# Reading a minibinder's interface with cytochrome c

A glycine, the one residue with no side chain, lies between two cysteines at this site on cytochrome c from Thiomicrorhabdus. It belongs to the CXXCH motif through which c-type cytochromes attach their heme. Here an 83-residue helical minibinder is edited against that surface. Nobody has measured binding: every structure and outcome below is a computed prediction.

Target sequence: MTKEVVEDAQAAVEASTETASAGVNGQQAYSTCIGCHGANGEGGVGPQLNNQAPADIVAKLEKYKAGEQMGPMTGMMAPMAQGLSSEQMEAIAAFIGAK

Starting binder: SNRVIERAMEEVKNMSKGELKKIVFSAVEEVRRLARLAGDKIAQQIVEFFAELAKYATVKQLKNIYVSLMAMKEETEQKLANQ

Co-folded model of the target and the binder:
Amino acid sequence: MTKEVVEDAQAAVEASTETASAGVNGQQAYSTCIGCHGANGEGGVGPQLNNQAPADIVAKLEKYKAGEQMGPMTGMMAPMAQGLSSEQMEAIAAFIGAK
Amino acid sequence: SNRVIERAMEEVKNMSKGELKKIVFSAVEEVRRLARLAGDKIAQQIVEFFAELAKYATVKQLKNIYVSLMAMKEETEQKLANQ
Repeated sequence: MTKEVVEDAQAAVEASTETASAGVNGQQAYSTCIGCHGANGEGGVGPQLNNQAPADIVAKLEKYKAGEQMGPMTGMMAPMAQGLSSEQMEAIAAFIGAK
Repeated sequence: SNRVIERAMEEVKNMSKGELKKIVFSAVEEVRRLARLAGDKIAQQIVEFFAELAKYATVKQLKNIYVSLMAMKEETEQKLANQ
């Protein structure tokens, strides 16, 4: 295994991880969600999140971002989701979802 | 960052509803101005949503809204600094 191959793979991983980390900290990305879902995902104006599987949270955020009608809250959640990359959605879900 | 969230939570921890409404609507005005300057259309939509919610919010909801607004303020300030 050559030094060049290892460096290329590591640089790609570091760029991907650092971009996700620099633009996506799960707690920081969740900060806008606090207003409706609570600091610990316990719910409030919006539903409880800390009892939902991370994959389900991501799926719902993707649907809101796409503008799918999810219920009466779609008009409110769509702008929230539109501000999020897929990486941010994953980080939020891992941070706040059911462990 | 976590520091902004924690600081905001501590700041409003013992505020009355009247005090909370004042600080929340002040934060709304500040974030609205910053989002407009940054050209951040999504933040502009989100801040107006929080402004509407704050009109009918409980004490707990006002505290949560304030924390989100202060996080948005920091994010928007960073965006402006990078322009």

The glycine is target G35, and the binder meets the site mainly with helices 3 and 4. A script chooses the swaps, which are always in the binder. Each candidate is built from, and compared with, the current lead, initially the starting design.

## 1. Candidate N2→R + I46→L

Problem: Is predicted binding up, down or flat after N2→R + I46→L?

Solution: Down. In helix 1, N2 hydrogen-bonds to target Q27, which the longer arginine only grazes. In helix 3, leucine keeps target M80 but trades T32 for M76. Either change could be responsible, and neither is kept.

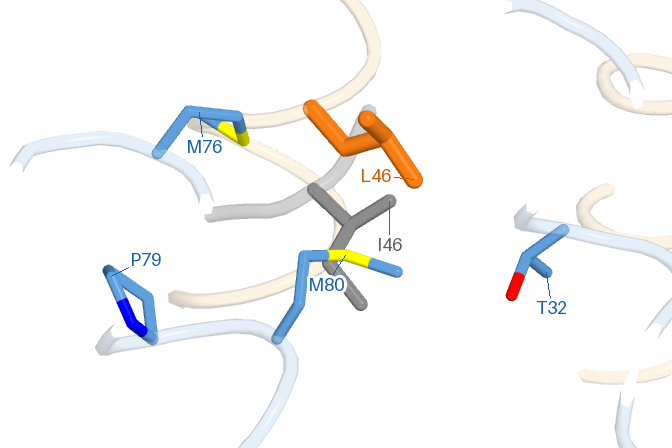
I46→L near target T32, M76, P79 and M80, with the old side chain gray, the new one orange and target residues blue. Here and below, any dashes link polar atoms that lie close in one sampled model; some don't hold up in repeat predictions, and the text doesn't count them.

## 2. Candidate S1→L + K60→N

Problem: Should we expect S1→L + K60→N to boost binding?

Solution: No, expect a steep decline. Leucine at the binder's N-terminus settles against target Q28, which serine hardly reaches. But K60 in helix 4 forms a salt bridge with target E42, and short, neutral asparagine finds no lasting partner. The lost charge pair is the likelier cause.

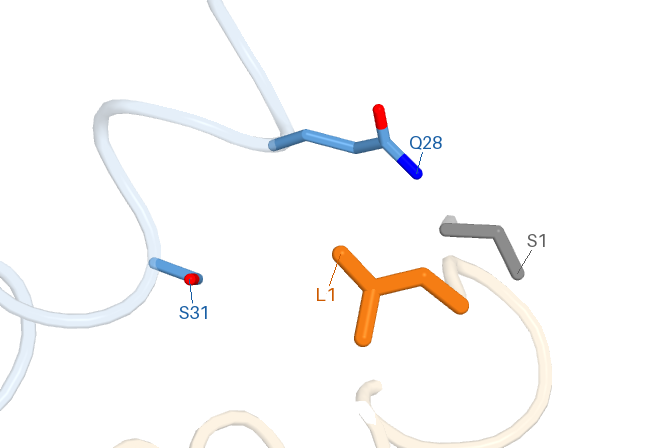
S1→L beside target Q28 and S31.

## 3. Candidate I42→P + I46→L + V67→S

Problem: Is the I42→P + I46→L + V67→S variant predicted to hold the target as well as before?

Solution: No, it holds on less well. I42 in helix 3 rests on target Q82 and G83, whereas proline only brushes the surface. Serine in helix 4 gives up valine's contact with target I34. L46 keeps target T32 and M80 this time, so the other two swaps look more suspect.

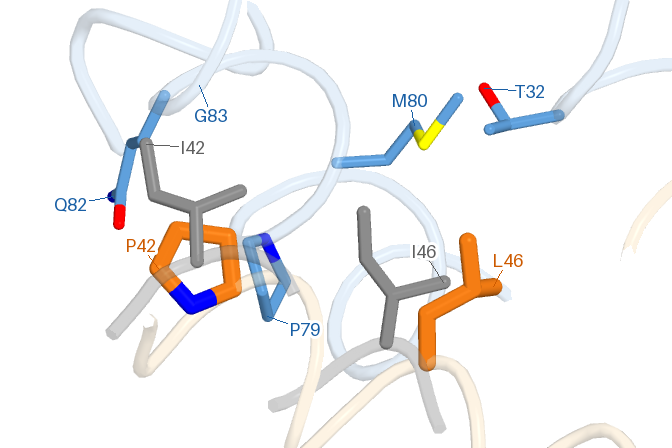
I46→L and I42→P with target T32, P79, M80, Q82 and G83.

## 4. Candidate Q45→R

Problem: Does the model suggest that Q45→R favours binding or disfavours it?

Solution: Neither, it seems. Both residues lie against target P79 from helix 3, probably using the hydrocarbon stretch they share. The current lead stays.

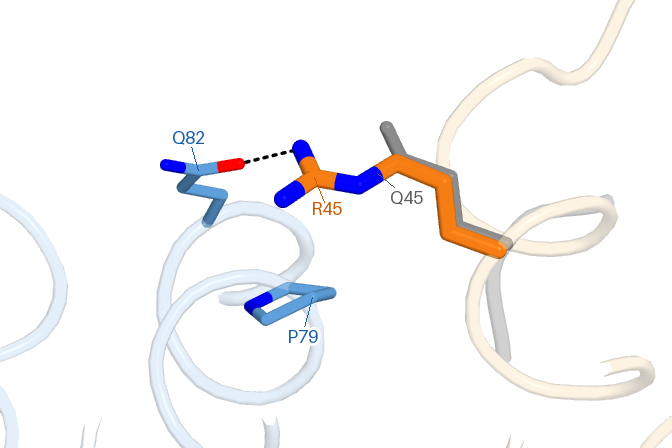
Q45→R next to target P79 and Q82.

## 5. Candidate F49→Y + L53→Y + K60→L

Problem: Is F49→Y + L53→Y + K60→L predicted to make a weaker or stronger partner?

Solution: Much weaker, it appears. In helix 3, Y49 keeps target M76, leaves C36 and hydrogen-bonds to the backbone of target G75. Y53 adds target C36 and a backbone hydrogen bond to V45, which leucine simply leans on. Meanwhile, L60 loses the salt bridge and binder I46 slips off target T32. The new hydrogen bonds apparently cannot offset the accompanying changes.

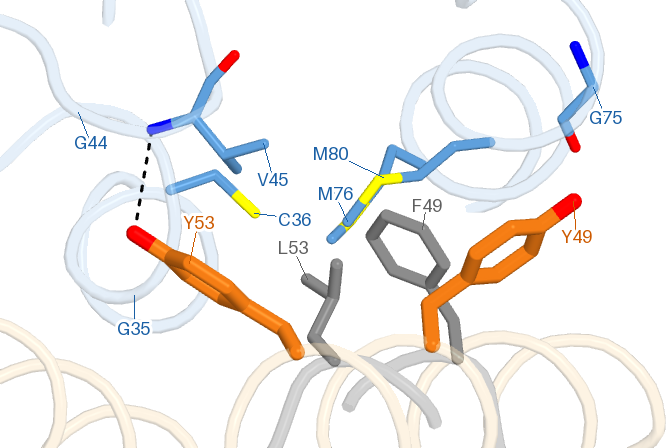
F49→Y and L53→Y with target residues including C36, V45, G75 and M76.

## 6. Candidate Q45→R + F49→I + Q61→A

Problem: Would Q45→R + F49→I + Q61→A disrupt modelled binding?

Solution: Yes, severely. R45 gains a hydrogen bond to target Q82, while I49 keeps target M76 but loses C36. In helix 4, alanine no longer reaches target V45 as Q61 does. Since Q45→R alone is neutral, suspicion falls on the other two swaps or the combination.

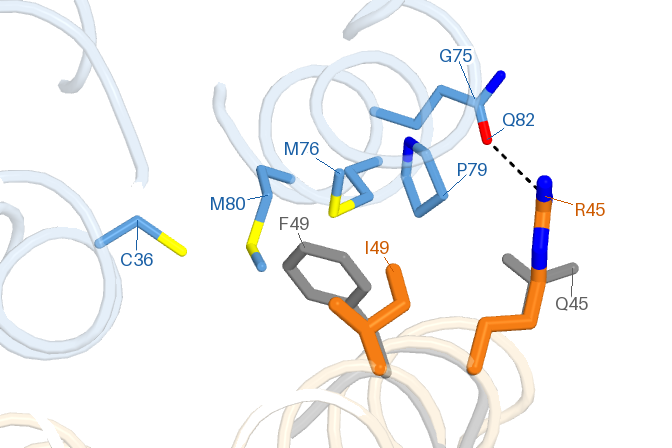
F49→I and Q45→R with target residues including C36, M76, P79 and Q82.

## 7. Candidate K22→R + Q61→H + E75→Q

Problem: Does predicted binding rise, fall or stay flat after K22→R + Q61→H + E75→Q?

Solution: It rises, and this becomes the current lead. The histidine ring covers target G44 as well as V45. In helix 4, Q75 hydrogen-bonds to target S31, which glutamate only skims. Position 22 in helix 2 has no stable target contact either way. Binder M9 also reaches target A39, although the K60 salt bridge lapses. No single swap can claim the gain.

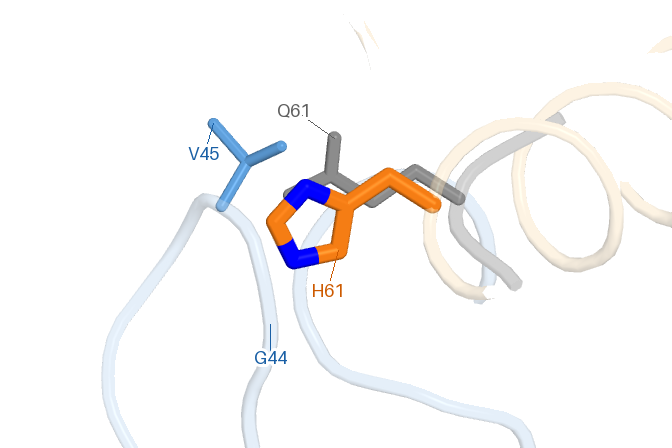
Q61→H beside target G44 and V45.

## 8. Candidate F50→Y + K60→F + S68→E

Problem: Should we expect a boost in binding from F50→Y + K60→F + S68→E?

Solution: No, expect a sharp drop, with no reliable pose to inspect. In the current lead, F50 in helix 3 covers target G35 and M80, while K60 is only just in contact. S68 in helix 4 hydrogen-bonds to the backbone of target S31, T32 and G35. A larger, charged glutamate plausibly cannot fit there, though the swaps are not separated.

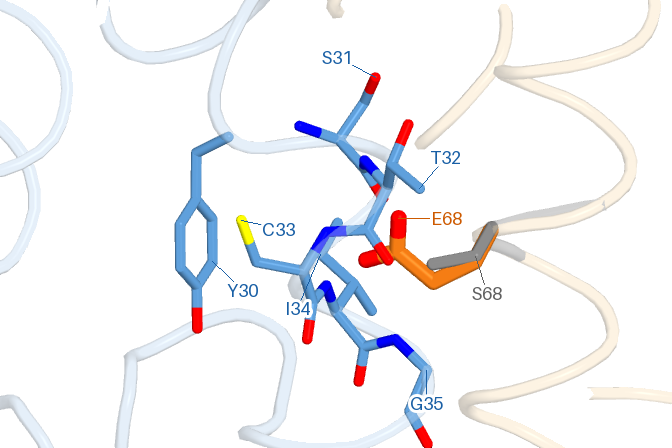
S68→E near target Y30 through G35, with the variant laid onto the earlier design's pose.

## 9. Candidate L53→H + H61→D + M72→F

Problem: Does the L53→H + H61→D + M72→F variant hold on as well as before in the model?

Solution: No, far less well. H53 still meets target V45, and F72 in helix 4 adds target M80 to methionine's T32 contact. But D61 leaves target G44 and V45, and helix 1 loses target Q27 and A39. Placing polar groups near the nonpolar valine may contribute.

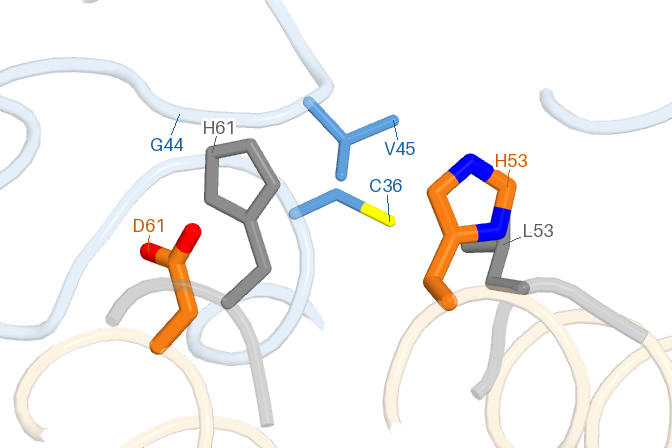
H61→D and L53→H around target C36, G44 and V45.

## 10. Candidate L53→I + H61→T

Problem: Is L53→I + H61→T predicted to favour binding or disfavour it?

Solution: It favours it, and both swaps join the current lead. Isoleucine keeps leucine's nonpolar contact with target V45. Threonine only grazes target G35 and V45, but binder K60 regains its salt bridge to E42 while M9 leaves target A39. The restored bridge may help; the swapped residues' own contacts do not explain the gain.

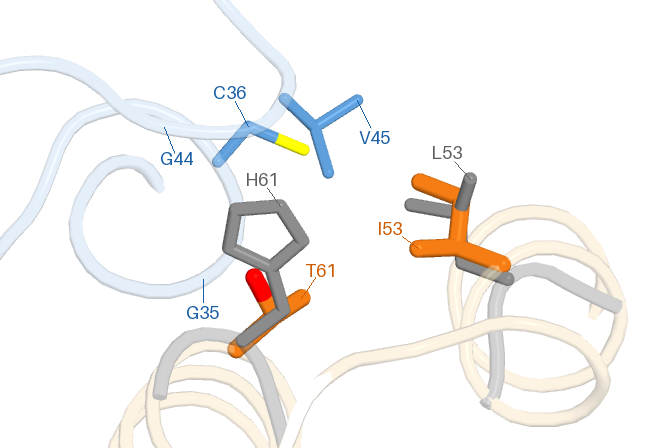
H61→T and L53→I with target G35, C36, G44 and V45.

## 11. Candidate I46→A + A71→M + Q75→H

Problem: Is the I46→A + A71→M + Q75→H variant a weaker or stronger partner in the model?

Solution: Far weaker, it appears. Alanine still touches target M80, and now T32, but offers less nonpolar surface. M71 in helix 4 spreads over target Q27, S31 and I34, where A71 scarcely touches. H75 trades the hydrogen bond to target S31 for contact with Q28. Binder N2, I5 and I42 all lose packing, suggesting that the added bulk unsettles the fit.

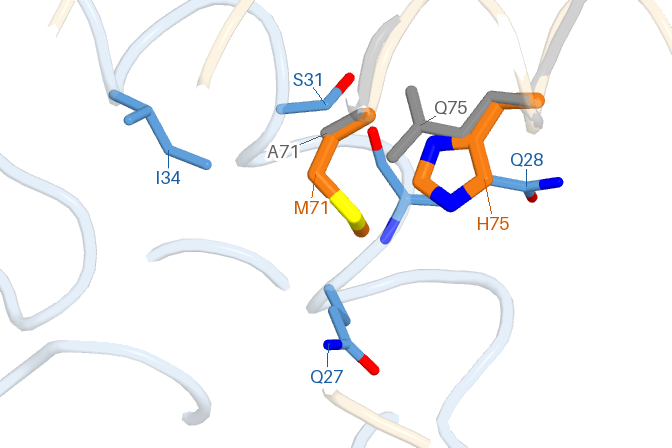
Q75→H and A71→M near target Q27, Q28, S31 and I34, with the old binder laid onto the new pose.

## 12. Candidate I46→M + K60→N

Problem: Would I46→M + K60→N be expected to disrupt binding?

Solution: Yes, predicted binding declines. Methionine keeps target M80 and adds T32, but asparagine again forfeits the salt bridge to target E42. Binder F50 also loses target M80, and I42 loses G83. K60→N is common to this candidate and candidate 2, which points toward the charge pair without isolating it.

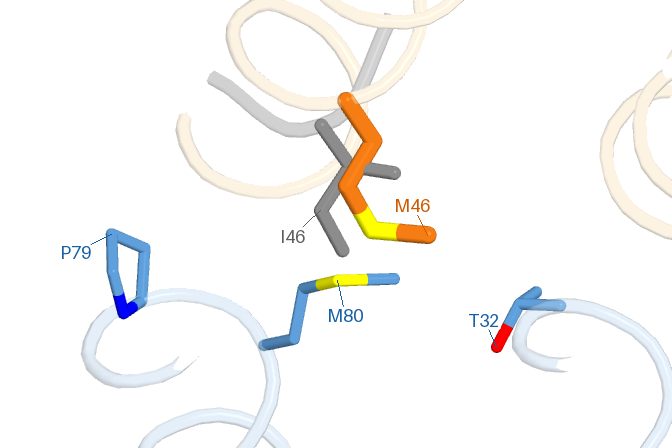
I46→M among target T32, P79 and M80.

## 13. Candidate Q45→M + V67→I

Problem: Is computed binding up, down or flat after Q45→M + V67→I?

Solution: Flat, so neither swap is kept. Methionine takes over the contact with target P79, and isoleucine the one with target I34. Each supplies hydrocarbon where its predecessor does, which seems sufficient.

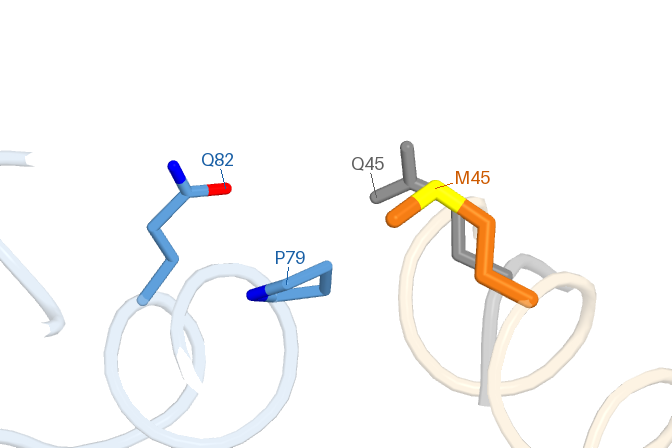
Q45→M beside target P79 and Q82.

## 14. Candidate F50→K

Problem: Should we expect F50→K to boost binding?

Solution: No, expect a large decline; the model cannot place the binder confidently. Phenylalanine lies over target G35 and M80, where glycine's missing side chain leaves room for a ring. Lysine would remove that flat surface and probably bury a charge. This time the loss belongs to one swap.

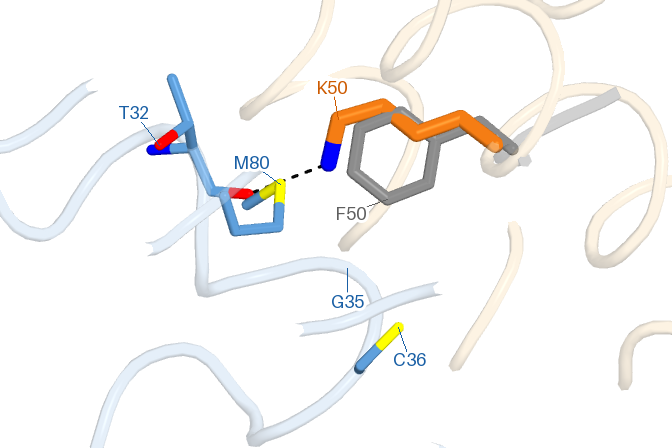
F50→K with target T32, G35, C36 and M80.

## 15. Candidate F49→I

Problem: Is the F49→I variant predicted to hold on as well as before?

Solution: Yes, and even better, making it the current lead. Phenylalanine touches target C36, M76 and M80, while isoleucine sits on M76 and P79. Binder I46 and F50 now reach target T32, and I53 reaches M76, so the smaller residue may let helix 3 settle closer. The same swap appears in candidate 6, whose decline therefore probably reflects its companions or its earlier background.

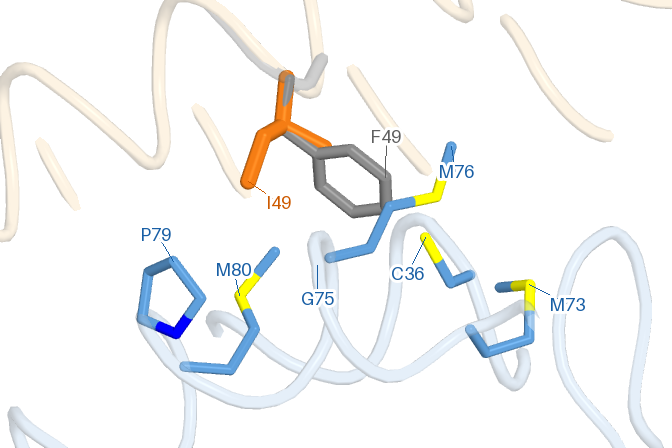
F49→I with target residues including C36, M76, P79 and M80.

## 16. Candidate N64→D

Problem: In the model, does N64→D favour binding or disfavour it?

Solution: Neither, it seems, and N64 stays. Similar in shape, both residues rest on target I34 and G35 from helix 4. Aspartate brings a negative charge near target E42, with no evident net cost.

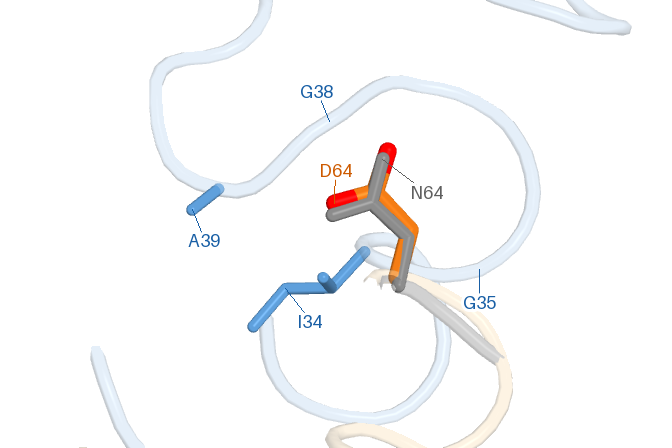
N64→D near target I34, G35, G38 and A39.

## 17. Candidate I53→L + Q75→M

Problem: Is I53→L + Q75→M expected to give a weaker or stronger partner?

Solution: Apparently neither, so the current lead stands. Leucine covers target V45 and M76 as isoleucine does. Methionine drops the hydrogen bond to target S31 and makes only glancing contact, hinting that this bond is dispensable.

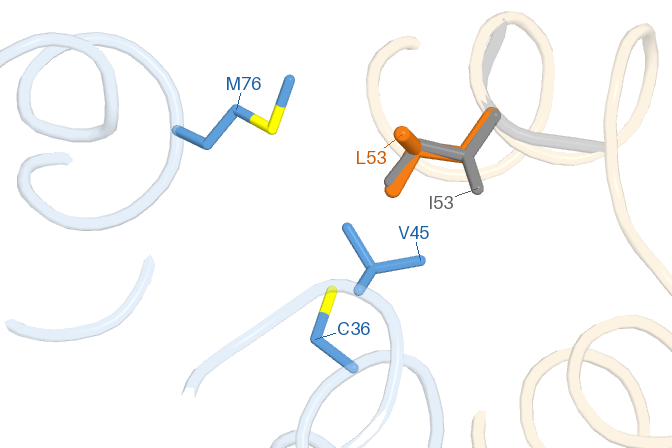
I53→L with target C36, V45 and M76.

## 18. Candidate Q75→L

Problem: Would Q75→L disrupt predicted binding?

Solution: No, it looks undisturbed, and Q75 stays. Leucine replaces the hydrogen bond to target S31 with nonpolar contact against Q28. This position seems to accept either chemistry.

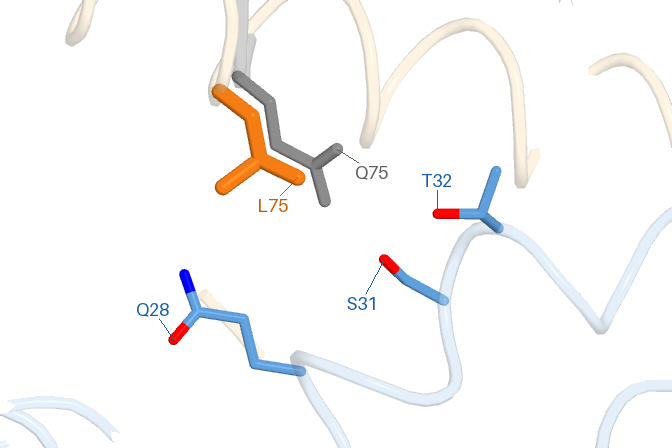
Q75→L beside target Q28, S31 and T32.

## 19. Candidate I53→T

Problem: Is predicted binding up, down or flat after I53→T?

Solution: Flat, and I53 stays. Threonine, branched like isoleucine but smaller, keeps target V45 and lets go of M76. Binder I46 and F50 also leave target T32, so these contacts seem optional.

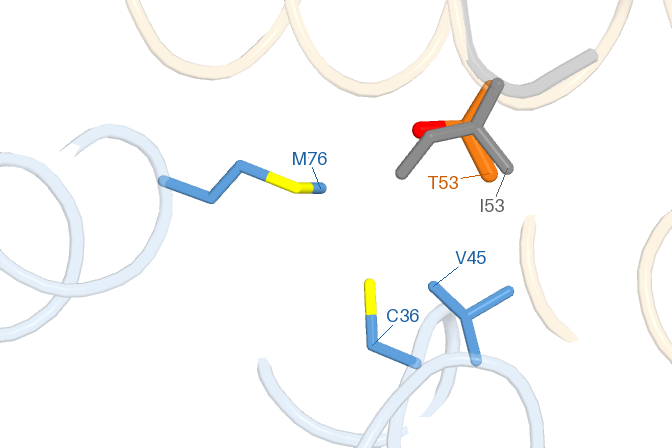
I53→T with target C36, V45 and M76.

## What the target wants

The best design is candidate 15, carrying K22→R + F49→I + L53→I + Q61→T + E75→Q. It is predicted to bind far better than the start, with a confidently modelled interface.

Final binder: SNRVIERAMEEVKNMSKGELKRIVFSAVEEVRRLARLAGDKIAQQIVEIFAEIAKYATVKTLKNIYVSLMAMKEQTEQKLANQ

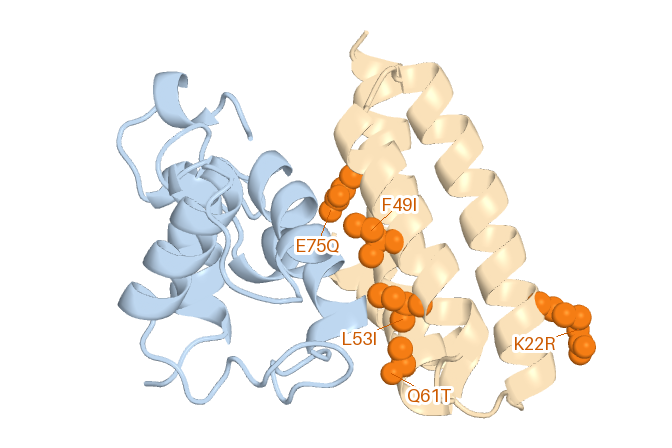
The final complex, with the target pale blue, the binder pale orange and side chains that differ from the start as orange spheres.

The predictions favour a nonpolar face on helix 3: F50 over target G35 and M80, isoleucine rather than phenylalanine at 49 against target M76 and P79, and a compact residue at 53 against target V45. Isoleucines at binder 42 and 46 complete that face, though their replacements are only tested in combination.

On helix 4, they favour a small hydrogen-bonding S68 against the target backbone and a positive K60 near target E42. Every candidate replacing either fares worse, always alongside other swaps, although candidate 7 improves without the salt bridge. Binder N64 and V67 cover target I34, and N2 in helix 1 hydrogen-bonds to target Q27. Binder positions 45 and 75 tolerate both polar and nonpolar side chains.

Above all, the predictions argue against lysine in place of F50. More tentatively, they discourage bulk at binder 68 and 71, large polar rings at 53, and alanine or aspartate at 61.